# Recognition of a helical TetR-type surface by a nanobody

A protein surface that mixes charged and nonpolar side chains poses a problem of balance: a partner gains by covering hydrocarbon, but pays for stripping water from charges. The largely helical site on this target, an HTH tetR-type domain-containing protein from Eubacteriales, was such a surface.

Target sequence: MRITKDPAVRRQEIVEQARLQFEARGISKTSMNEIAVGVGVAKGLIYYYFPSKEHLVEEVISQFIQELDESLSQIIQRGDLDFYAKLTAILELYFSAIRSHPTVMVFSPADPGVFSLIRERMSEIALRHAGVLLQQGMQQNLIQIRYPEHMLRMLIRGLGDLYIEGVRQLPILVTLIEQTLGLEKERLYLNERCLSGPD

Starting nanobody: QVQLVETGGGLVQAGGSLRLSCAASGNIDSINVMGWFRQAPGKQRELVAAINIVGLTKYADSVKGRFTISRDNTKGSVYLQMNSLKPEDTAVYYCAATTRLKLTEYADYWGRGTQVTVSS

Computed backbone of the complex, before any changes:
């Protein structure tokens, strides 16, 4: 009996192999041929699904972003979590995602356009979900600040830059969040393991 | 490199309970999602339950209400409490872990599996 691989399954195998090689060697140092070898298929089959390495990179990034977006949305929708529990979970998940995928999230000097795209997409989903939580905190009188959307944008982008630059000390990050959002001190308890760098 | 070791499988009568444990060792700080797959003879391996680092869970429809997944992030352990077991739950149960935000058949790490047999 002849077994024909489902095109959707084959496509996903290619994406998974690309993700693995990008994480191990970097995007710039990984070729389409190397990905084909890893999947066990001819190079022509890779190009049937992805006309260029750039299209494949975009798909890997898009799947990562979609997974993060879905997870953050699930936290926001939890009726059993109060404001601080949601905020804690969102922060822990967001930083865990950055920590777990450093090649995707860390600067690549060889492809600054891809890096810029990833950071912009991450900021957009963080702002969207944190924006929903911000409104809930304001409605509950837990957050009383002026220009809350601008303050949140500043905080999200600033925290991301500081984290990448090596500022990962929990007391600093928690203090910045608390001061910027006007939150009551000592209500945020972030898991130190989620904030540790790759080393 | 992460190694996963399952324990707690065995033979149990229908209606009974078992608790599976999975211990992770190695670079466990990178793991986001852990969970359980199962494979019955002649069937494809299917997701049973998953839990991420912040406690969000997902269950297969066939086990909702009967199985409970839990996790100790400090120890890198995940547990599956299986209640009201049915013969249809008979399978090899595999612990799986991934650095990704979703546990799928493309998980980064897999255990060797533990047999669960539910007799009628």
């Amino acid at each position: 009996m002849r077994i024909t691989k489902d095109p959707a399954v084959r496509r996903q195998e290619i994406v998974e192999q690309a993700r693995l090689q990008f994480e191990a060697r970097g995007i710039s140092k990984t070729s389409m041929n190397e990905i084909a070898v890893g999947v066990g298929v001819a190079k022509g089959l890779i190009y049937y699904y992805f006309p260029s390495k750039e299209h494949l990179v975009e798909e890997v990034i898009s799947q990562f972003i979609q997974e993060l977006d879905e997870s953050l949305s699930q936290i926001i929708q939890r009726g059993d979590l109060d404001f601080y529990a949601k905020l804690t979970a969102i922060l822990e998940l967001y930083f865990s995602a950055i920590r777990s995928h450093p090649t995707v999230m860390v600067f690549s000097p060889a492809d600054p356009g891809v890096f810029s795209l990833i950071r912009e997409r991450m900021s957009e989903i963080a702002l969207r979900h944190a924006g929903v939580l911000l409104q809930q905190g304001m409605q509950q009188n837990l957050i009383q600040i002026r220009y809350p959307e601008h303050m949140l944008r500043m905080l999200i982008r600033g925290l991301g830059d500081l984290y990448i630059e090596g500022v990962r000390q929990l007391p600093i990050l928690v203090t910045l969040i608390e001061q910027t959002l006007g939150l009551e001190k000592e209500r945020l308890y972030l898991n130190e393991r989620c904030l540790s760098g790759p080393d | 490199q992460v190694q996963l070791v399952e324990t707690g499988g065995g033979l149990v009568q229908a209606g009974g309970s078992l608790r599976l444990s999975c211990a992770a060792s190695g670079n466990i700080d990178s793991i986001n999602v852990m969970g359980w797959f199962r494979q019955a003879p002649g069937k494809q391996r299917e997701l049973v339950a998953a839990i991420n680092i912040v406690g969000l869970t997902k269950y297969a429809d066939s086990v909702k209400g009967r199985f409970t997944i839990s996790r100790d992030n400090t120890k890198g352990s995940v547990y599956l409490q299986m209640n009201s077991l049915k013969p249809e739950d008979t399978a090899v149960y595999y612990c799986a872990a991934t650095t990704r935000l979703k546990l799928t058949e493309y998980a980064d790490y897999w255990g060797r599996g533990t047999q669960v047999t539910v007799s009628s």

All structures and outcomes described here were predicted by computation, and none was measured. A script chose the substitutions, applying each set to the baseline, the best design up to that point. Residues were numbered sequentially along each chain, without an antibody numbering scheme. All substitutions were in the binder, whose recognition loops are called CDR1, CDR2 and CDR3.

## Isoleucine 53 to tyrosine, tyrosine 106 to arginine

Ile53 in CDR2 grazed target Ser96 and Cys194, while Tyr106 in CDR3 lay against target Gln12, Glu13 and Glu16. So edited, the binder was predicted to bind far less strongly. No reliable pose emerged, leaving it unclear why the pair failed when arginine might have complemented the glutamates.

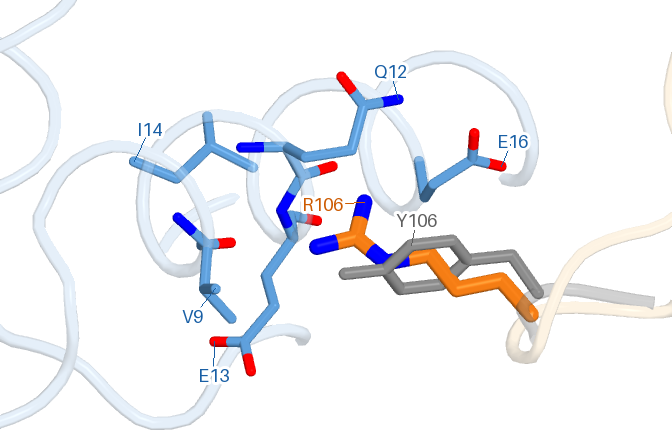
Tyrosine 106 to arginine, overlaid on the baseline pose near target Gln12, Glu13 and Glu16, with the old side chain gray, the new orange and target residues blue. Only one of the repeated predictions is pictured each time, with dashes for its possible hydrogen bonds; the discussion ignores those that don't recur across predictions.

## Serine 30 to threonine, threonine 99 to tryptophan, leucine 101 to glycine

Binder Ser30 and Thr99 made backbone hydrogen bonds to target Ser100 and His101, respectively. Binder Leu101 sat among target Phe64, Glu67, Leu68 and Ala97. The computed outcome for engagement was a large loss, and the binder could not be placed with confidence. Glycine may have left a largely nonpolar patch uncovered, although its effect was not isolated.

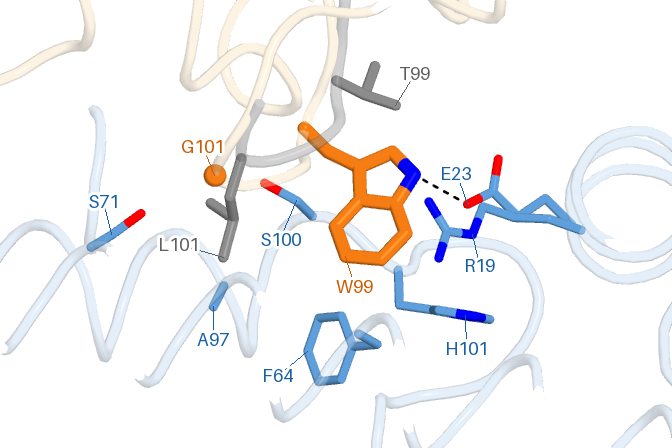
Threonine 99 to tryptophan and leucine 101 to glycine, near target Phe64, Ala97 and His101.

## Asparagine 32 to aspartate, arginine 100 to valine, leucine 101 to phenylalanine

Asn32 in CDR1 hydrogen-bonded to target Ser96. In CDR3, Leu101 covered the nonpolar patch, and Arg100 formed salt bridges with target Glu16 and Glu67 while pressing against the like-charged target Arg19. The modelled interface was plausibly far less stable afterward. Without a dependable pose, the effects of altered charge and altered shape could not be separated.

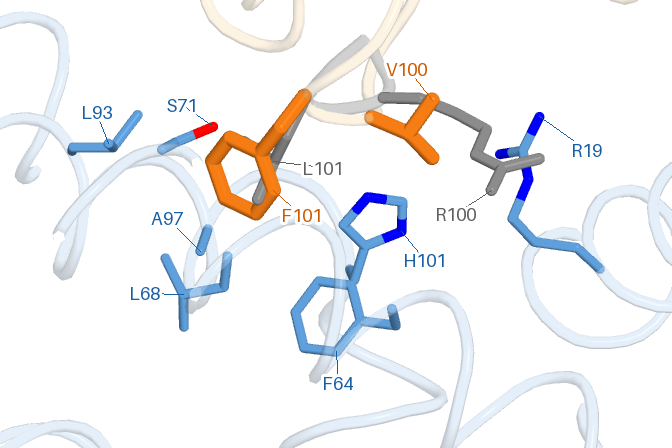
Leucine 101 to phenylalanine and arginine 100 to valine, near target Arg19, Phe64 and Leu68.

## Leucine 56 to glutamine, arginine 100 to lysine

Leu56 in CDR2 rested on target Gln74, Ile75 and Arg78, and binder Arg100 bridged the target glutamates. This design was expected to bind much less strongly, and its pose was uncertain. Keeping the positive charge did not suffice; the loss of either leucine's nonpolar surface or arginine's flat guanidinium group could have been responsible.

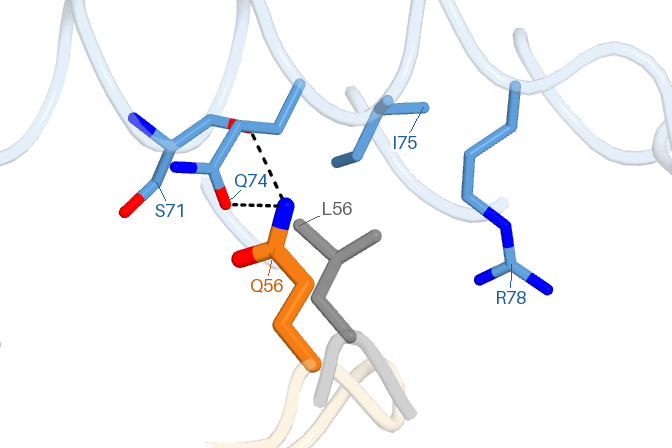
Leucine 56 to glutamine, beside target Gln74, Ile75 and Arg78.

## Arginine 100 to glycine, glutamate 105 to glutamine

Within CDR3, Arg100 reached target Glu16, Arg19 and Glu67, whereas Glu105 had no lasting partner. The result for predicted engagement was a large loss. Gly100 only brushed target His101, and binder Gln105 remained unengaged, so removal of arginine's salt bridges and packing was the likelier cause.

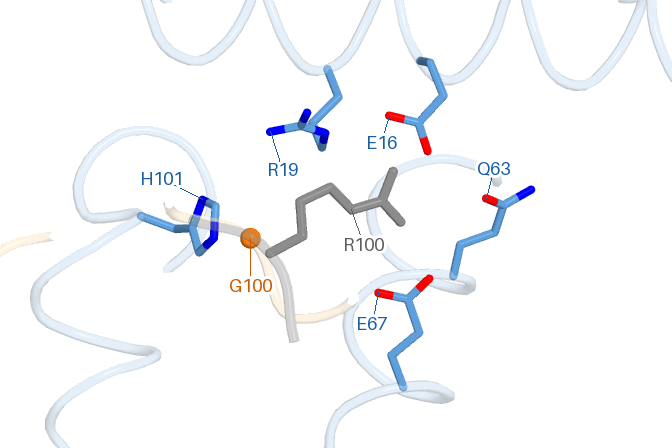
Arginine 100 to glycine, near target Glu16, Arg19 and Glu67.

## Asparagine 32 to phenylalanine, leucine 56 to isoleucine, arginine 100 to glycine

These substitutions involved every loop: Asn32 bonded to target Ser96, Leu56 lay over target Ile75 and its neighbors, and Arg100 paired with the target glutamates. The computed interface was plausibly much less stable. No trustworthy pose was found, but the recurrence of glycine at position 100 again suggested a need for a side chain there.

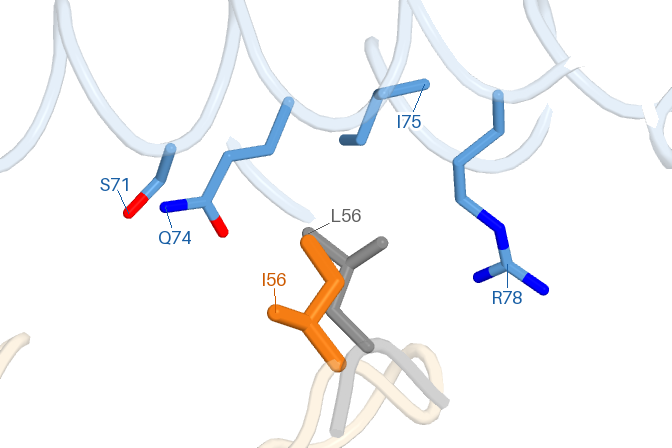
Leucine 56 to isoleucine, beside target Ser71, Gln74, Ile75 and Arg78.

## Isoleucine 53 to leucine, leucine 101 to isoleucine, tyrosine 106 to phenylalanine

Binder Ile53 had only glancing contacts, Leu101 covered the patch around target Phe64, and Tyr106 leaned on the target's Glu16 helix. With these conservative substitutions, the binder was predicted to bind far less strongly.

Leu53 met target Glu92, Ile101 kept leucine's partners and added target His101, and Phe106 retained only target Glu16. The backbone hydrogen bonds of binder Ser30 and Thr99 disappeared, and Arg100 exchanged target Glu16 for Glu23. Small changes of shape may together have shifted how the loops were seated.

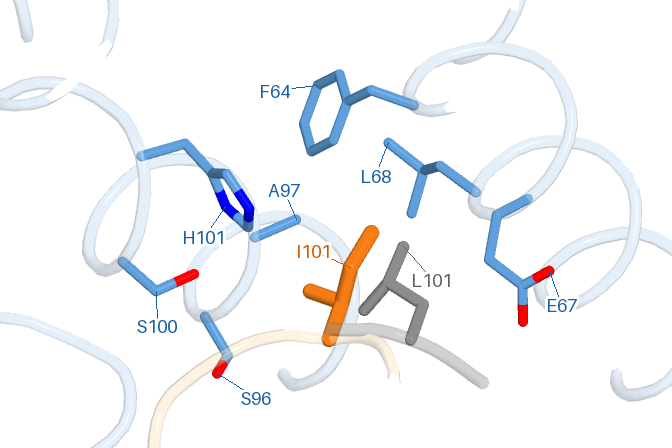
Leucine 101 to isoleucine, among target Phe64, Leu68, Ala97 and His101.

## Serine 30 to asparagine, threonine 99 to leucine

Binder Ser30 and Thr99 held target Ser100 and His101 through backbone hydrogen bonds. The outcome for modelled engagement was essentially no change, and the starting design remained the baseline. Those bonds survived, and Asn30 added a hydrogen bond to target Arg99 without evident benefit. Bonding through the backbone probably allowed some freedom of side chain.

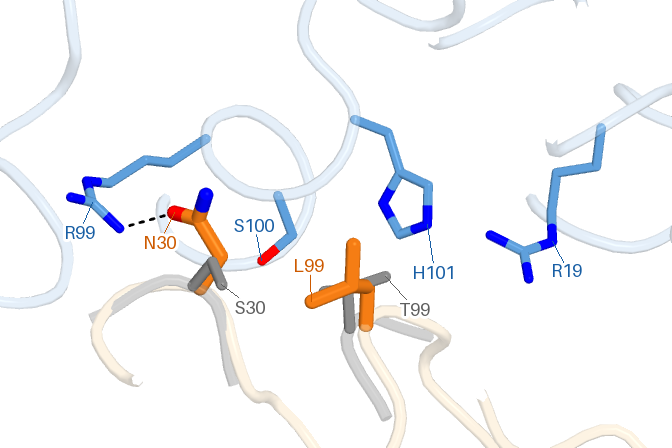
Serine 30 to asparagine and threonine 99 to leucine, near target Arg99, Ser100 and His101.

## Lysine 58 to asparagine, arginine 100 to tryptophan

Lys58 in CDR2 made no persistent contact, while binder Arg100 held its salt bridges close to target Arg19. The predicted interface was plausibly more stable after these substitutions, and both entered the baseline.

Trp100 packed against target Arg19, Phe64 and His101, while binder Asn58 stayed free. The broad, neutral indole probably relieved charge repulsion and supplied enough packing to outweigh the lost salt bridges, though a contribution from Asn58 could not be excluded.

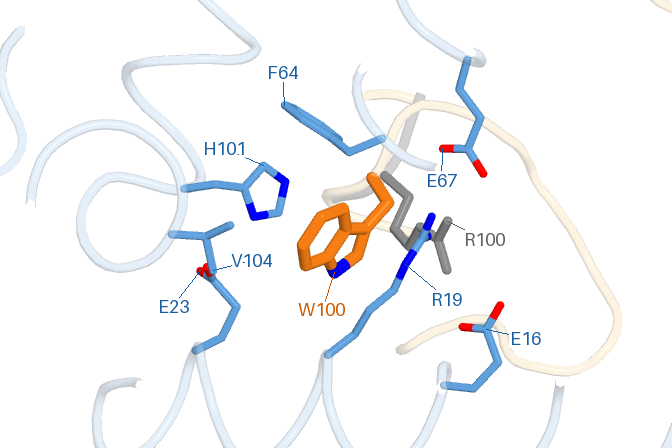
Arginine 100 to tryptophan, among target Arg19, Phe64 and His101.

## Serine 30 to alanine, valine 54 to leucine, tryptophan 100 to glutamine

In the new baseline, Ser30 skimmed target Ser100, Val54 in CDR2 contacted target Ala89, and Trp100 lay among target Arg19, Phe64 and His101. The edited binder was expected to bind much less strongly, and it had no well-defined pose. Glutamine may have lacked the surface to replace the indole, although the other substitutions could also have hurt.

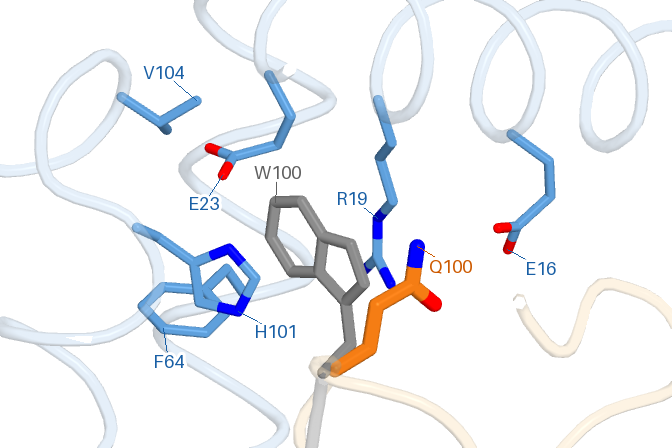
Tryptophan 100 to glutamine, overlaid on the baseline pose near target Arg19, Phe64 and His101.

## Asparagine 32 to leucine, glutamate 105 to leucine

Binder Asn32 now only grazed target Leu93 and Ser96, and binder Glu105 still lacked a steady partner. The computed outcome for engagement was an improvement, and both leucines were carried forward.

Leu32 fitted against target Phe64, Ser96, Ala97 and Ser100. Binder Ile53 gained packing with target Leu93, and Val54 with target Ile75 and Leu93, while Leu101 lost target Ala97 and Tyr106 lost target Glu13. Since binder Leu105 made no regular contact, wider nonpolar coverage by Leu32 was the more plausible explanation.

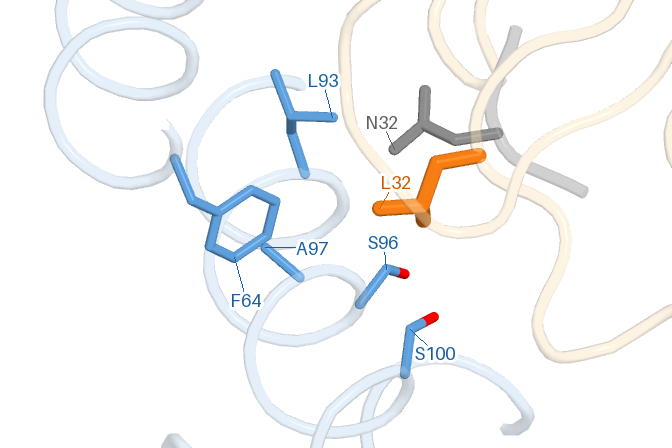
Asparagine 32 to leucine, near target Phe64, Ser96, Ala97 and Ser100.

## Aspartate 29 to serine, tryptophan 100 to valine, threonine 104 to phenylalanine

Asp29 in CDR1 formed a salt bridge with target Arg193. In CDR3, Trp100 now also reached target Val60, and Thr104 hydrogen-bonded to target Glu16. The modelled interface became plausibly far less stable, with no credible pose. Valine was probably too small to span the indole's site, and phenylalanine lacked threonine's hydroxyl, but neither effect was isolated.

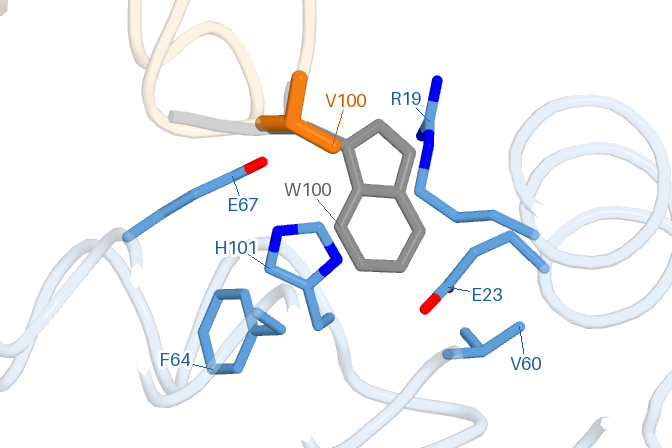
Tryptophan 100 to valine, near target Arg19, Val60, Phe64 and His101.

## Aspartate 29 to serine, tyrosine 106 to threonine

Binder Asp29 paired with target Arg193, and Tyr106 rested on target Glu16 and Gln17. This design was predicted to bind about as strongly, so the baseline stood. Ser29 lightly touched target Arg193 and Ser196, while Thr106 kept target Glu16. Neither the salt bridge nor the aromatic ring appeared essential.

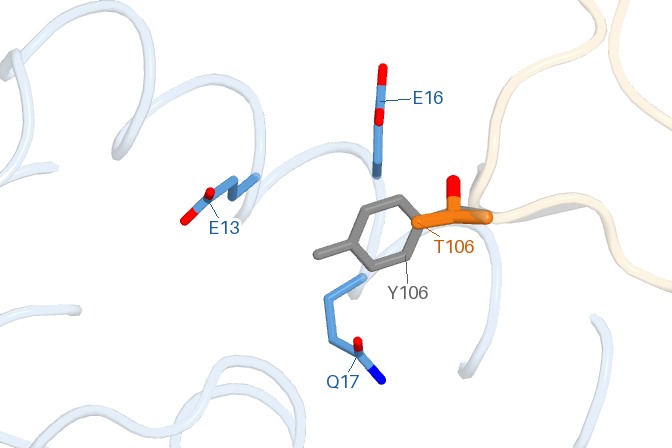
Tyrosine 106 to threonine, beside target Glu13, Glu16 and Gln17.

## Tyrosine 106 to alanine, alanine 107 to tyrosine, aspartate 108 to glutamate

Late in CDR3, Tyr106 contacted target Glu16 and Gln17, Ala107 brushed target Leu20, and Asp108 brushed target Leu20 and Glu23. The consequence for predicted engagement was a large loss. The pose was unresolved, so any disturbance from moving the bulky ring along the loop remained conjecture.

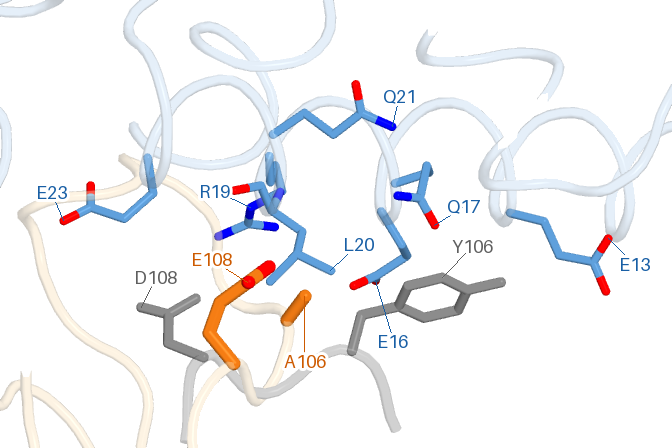
Tyrosine 106 to alanine and aspartate 108 to glutamate, overlaid on the baseline pose near target Glu16, Leu20 and Glu23.

## Isoleucine 28 to phenylalanine, aspartate 29 to glycine, aspartate 108 to asparagine

Ile28 in CDR1 had no steady partner, Asp29 paired with target Arg193, and Asp108 skirted target Leu20 and Glu23. The computed interface was plausibly more stable, and this design became the baseline.

Phe28 made no lasting contact, Gly29 scarcely reached target Arg193, and Asn108 kept the same faint contacts, so the interface did not explain the gain. Less repulsion near target Glu23, or a changed CDR1 conformation, may have contributed.

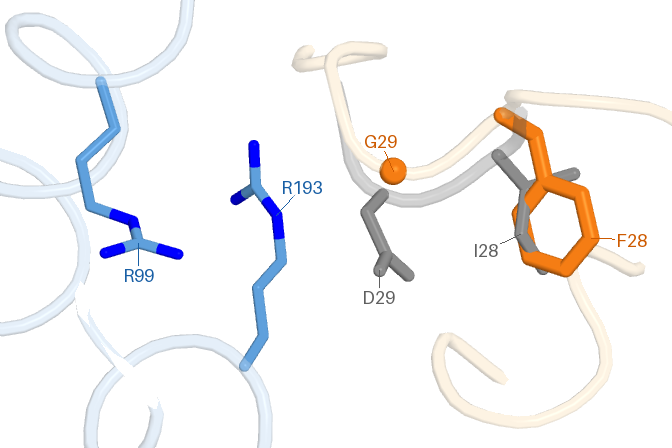
Aspartate 29 to glycine and isoleucine 28 to phenylalanine, with target Arg99 and Arg193.

## Glycine 29 to serine, leucine 101 to phenylalanine

Binder Gly29 grazed target Arg193, and Leu101 sat on target Phe64, Glu67 and Leu68. So edited, the binder was expected to bind less strongly, and the baseline was kept.

Ser29 remained peripheral, while Phe101 added target Leu93 and Ala97. Binder Phe28 and Leu56 gained target Arg193 and Arg78, respectively, but Leu32 lost target Phe64 and Ser100, and Val54 lost target Leu93. The larger ring may have competed with its neighbors for the same surface.

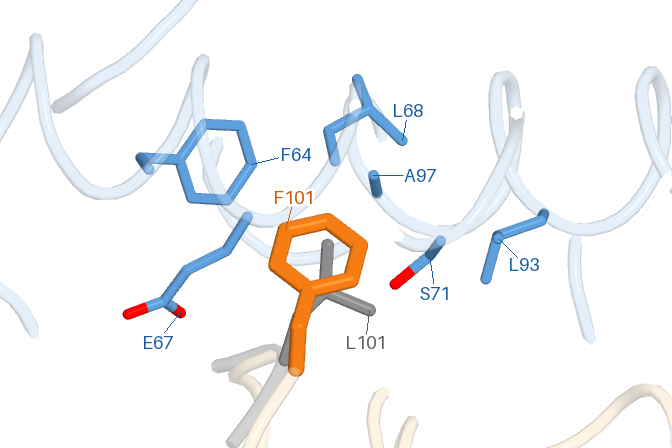
Leucine 101 to phenylalanine, among target Phe64, Leu68, Leu93 and Ala97.

## Isoleucine 31 to serine, tyrosine 106 to serine

Ile31 in CDR1 just reached target Arg193, and Tyr106 lay on target Glu16 and Gln17. The outcome for modelled engagement was a loss, and neither substitution was retained. Ser31 had no steady contact, Ser106 kept only target Glu16, and binder Val54 lost target Ile75. Because threonine had been tolerated at position 106, the cause may have been serine's missing methyl group or weakened support for CDR1.

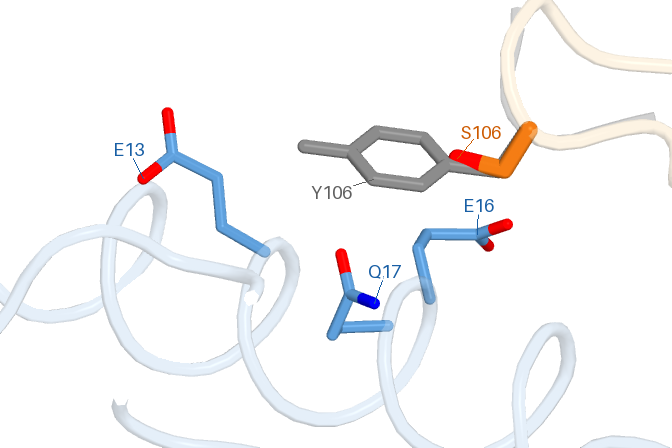
Tyrosine 106 to serine, beside target Glu13, Glu16 and Gln17.

## What the target asked of a binder

The best design, predicted to bind far better than the start, combined isoleucine 28 to phenylalanine, aspartate 29 to glycine, asparagine 32 to leucine, lysine 58 to asparagine, arginine 100 to tryptophan, glutamate 105 to leucine and aspartate 108 to asparagine.

Final nanobody: QVQLVETGGGLVQAGGSLRLSCAASGNFGSILVMGWFRQAPGKQRELVAAINIVGLTNYADSVKGRFTISRDNTKGSVYLQMNSLKPEDTAVYYCAATTWLKLTLYANYWGRGTQVTVSS

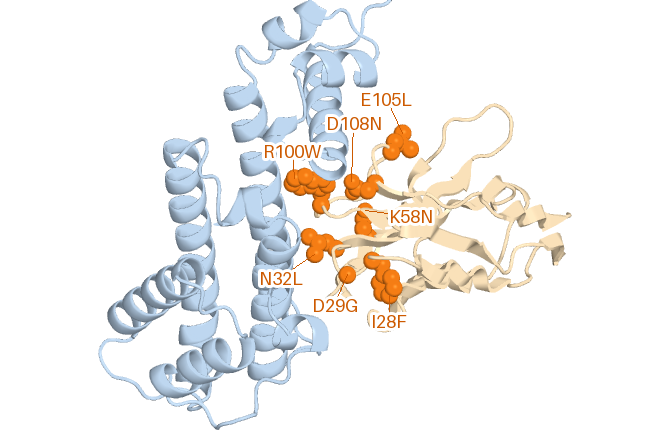
The final complex, with the target pale blue, the binder pale orange and side chains that differ from the start as orange spheres.

The predictions favored fitted nonpolar packing around target Phe64: a broad, neutral aromatic at binder position 100, with leucines at 32 and 101. In CDR2 they favored aliphatic side chains, with Ile53, Val54 and Leu56 together covering target Ile75, Ala89 and Leu93. Hydrogen bonds completed the modelled interface, linking binder Ser30 to target Ser100, Thr99 to target Glu23 and His101, Trp100 to the backbone of target Arg19, and Thr104 to target Glu16. Binder position 106 accepted tyrosine or threonine, and the original salt bridges were dispensable.

The predictions disfavored designs with glycine, valine, lysine or glutamine at binder position 100, every tested replacement of Leu56 or Leu101, and those shrinking position 106 to serine or alanine. Because substitutions always came in groups, each of these preferences remained an inference.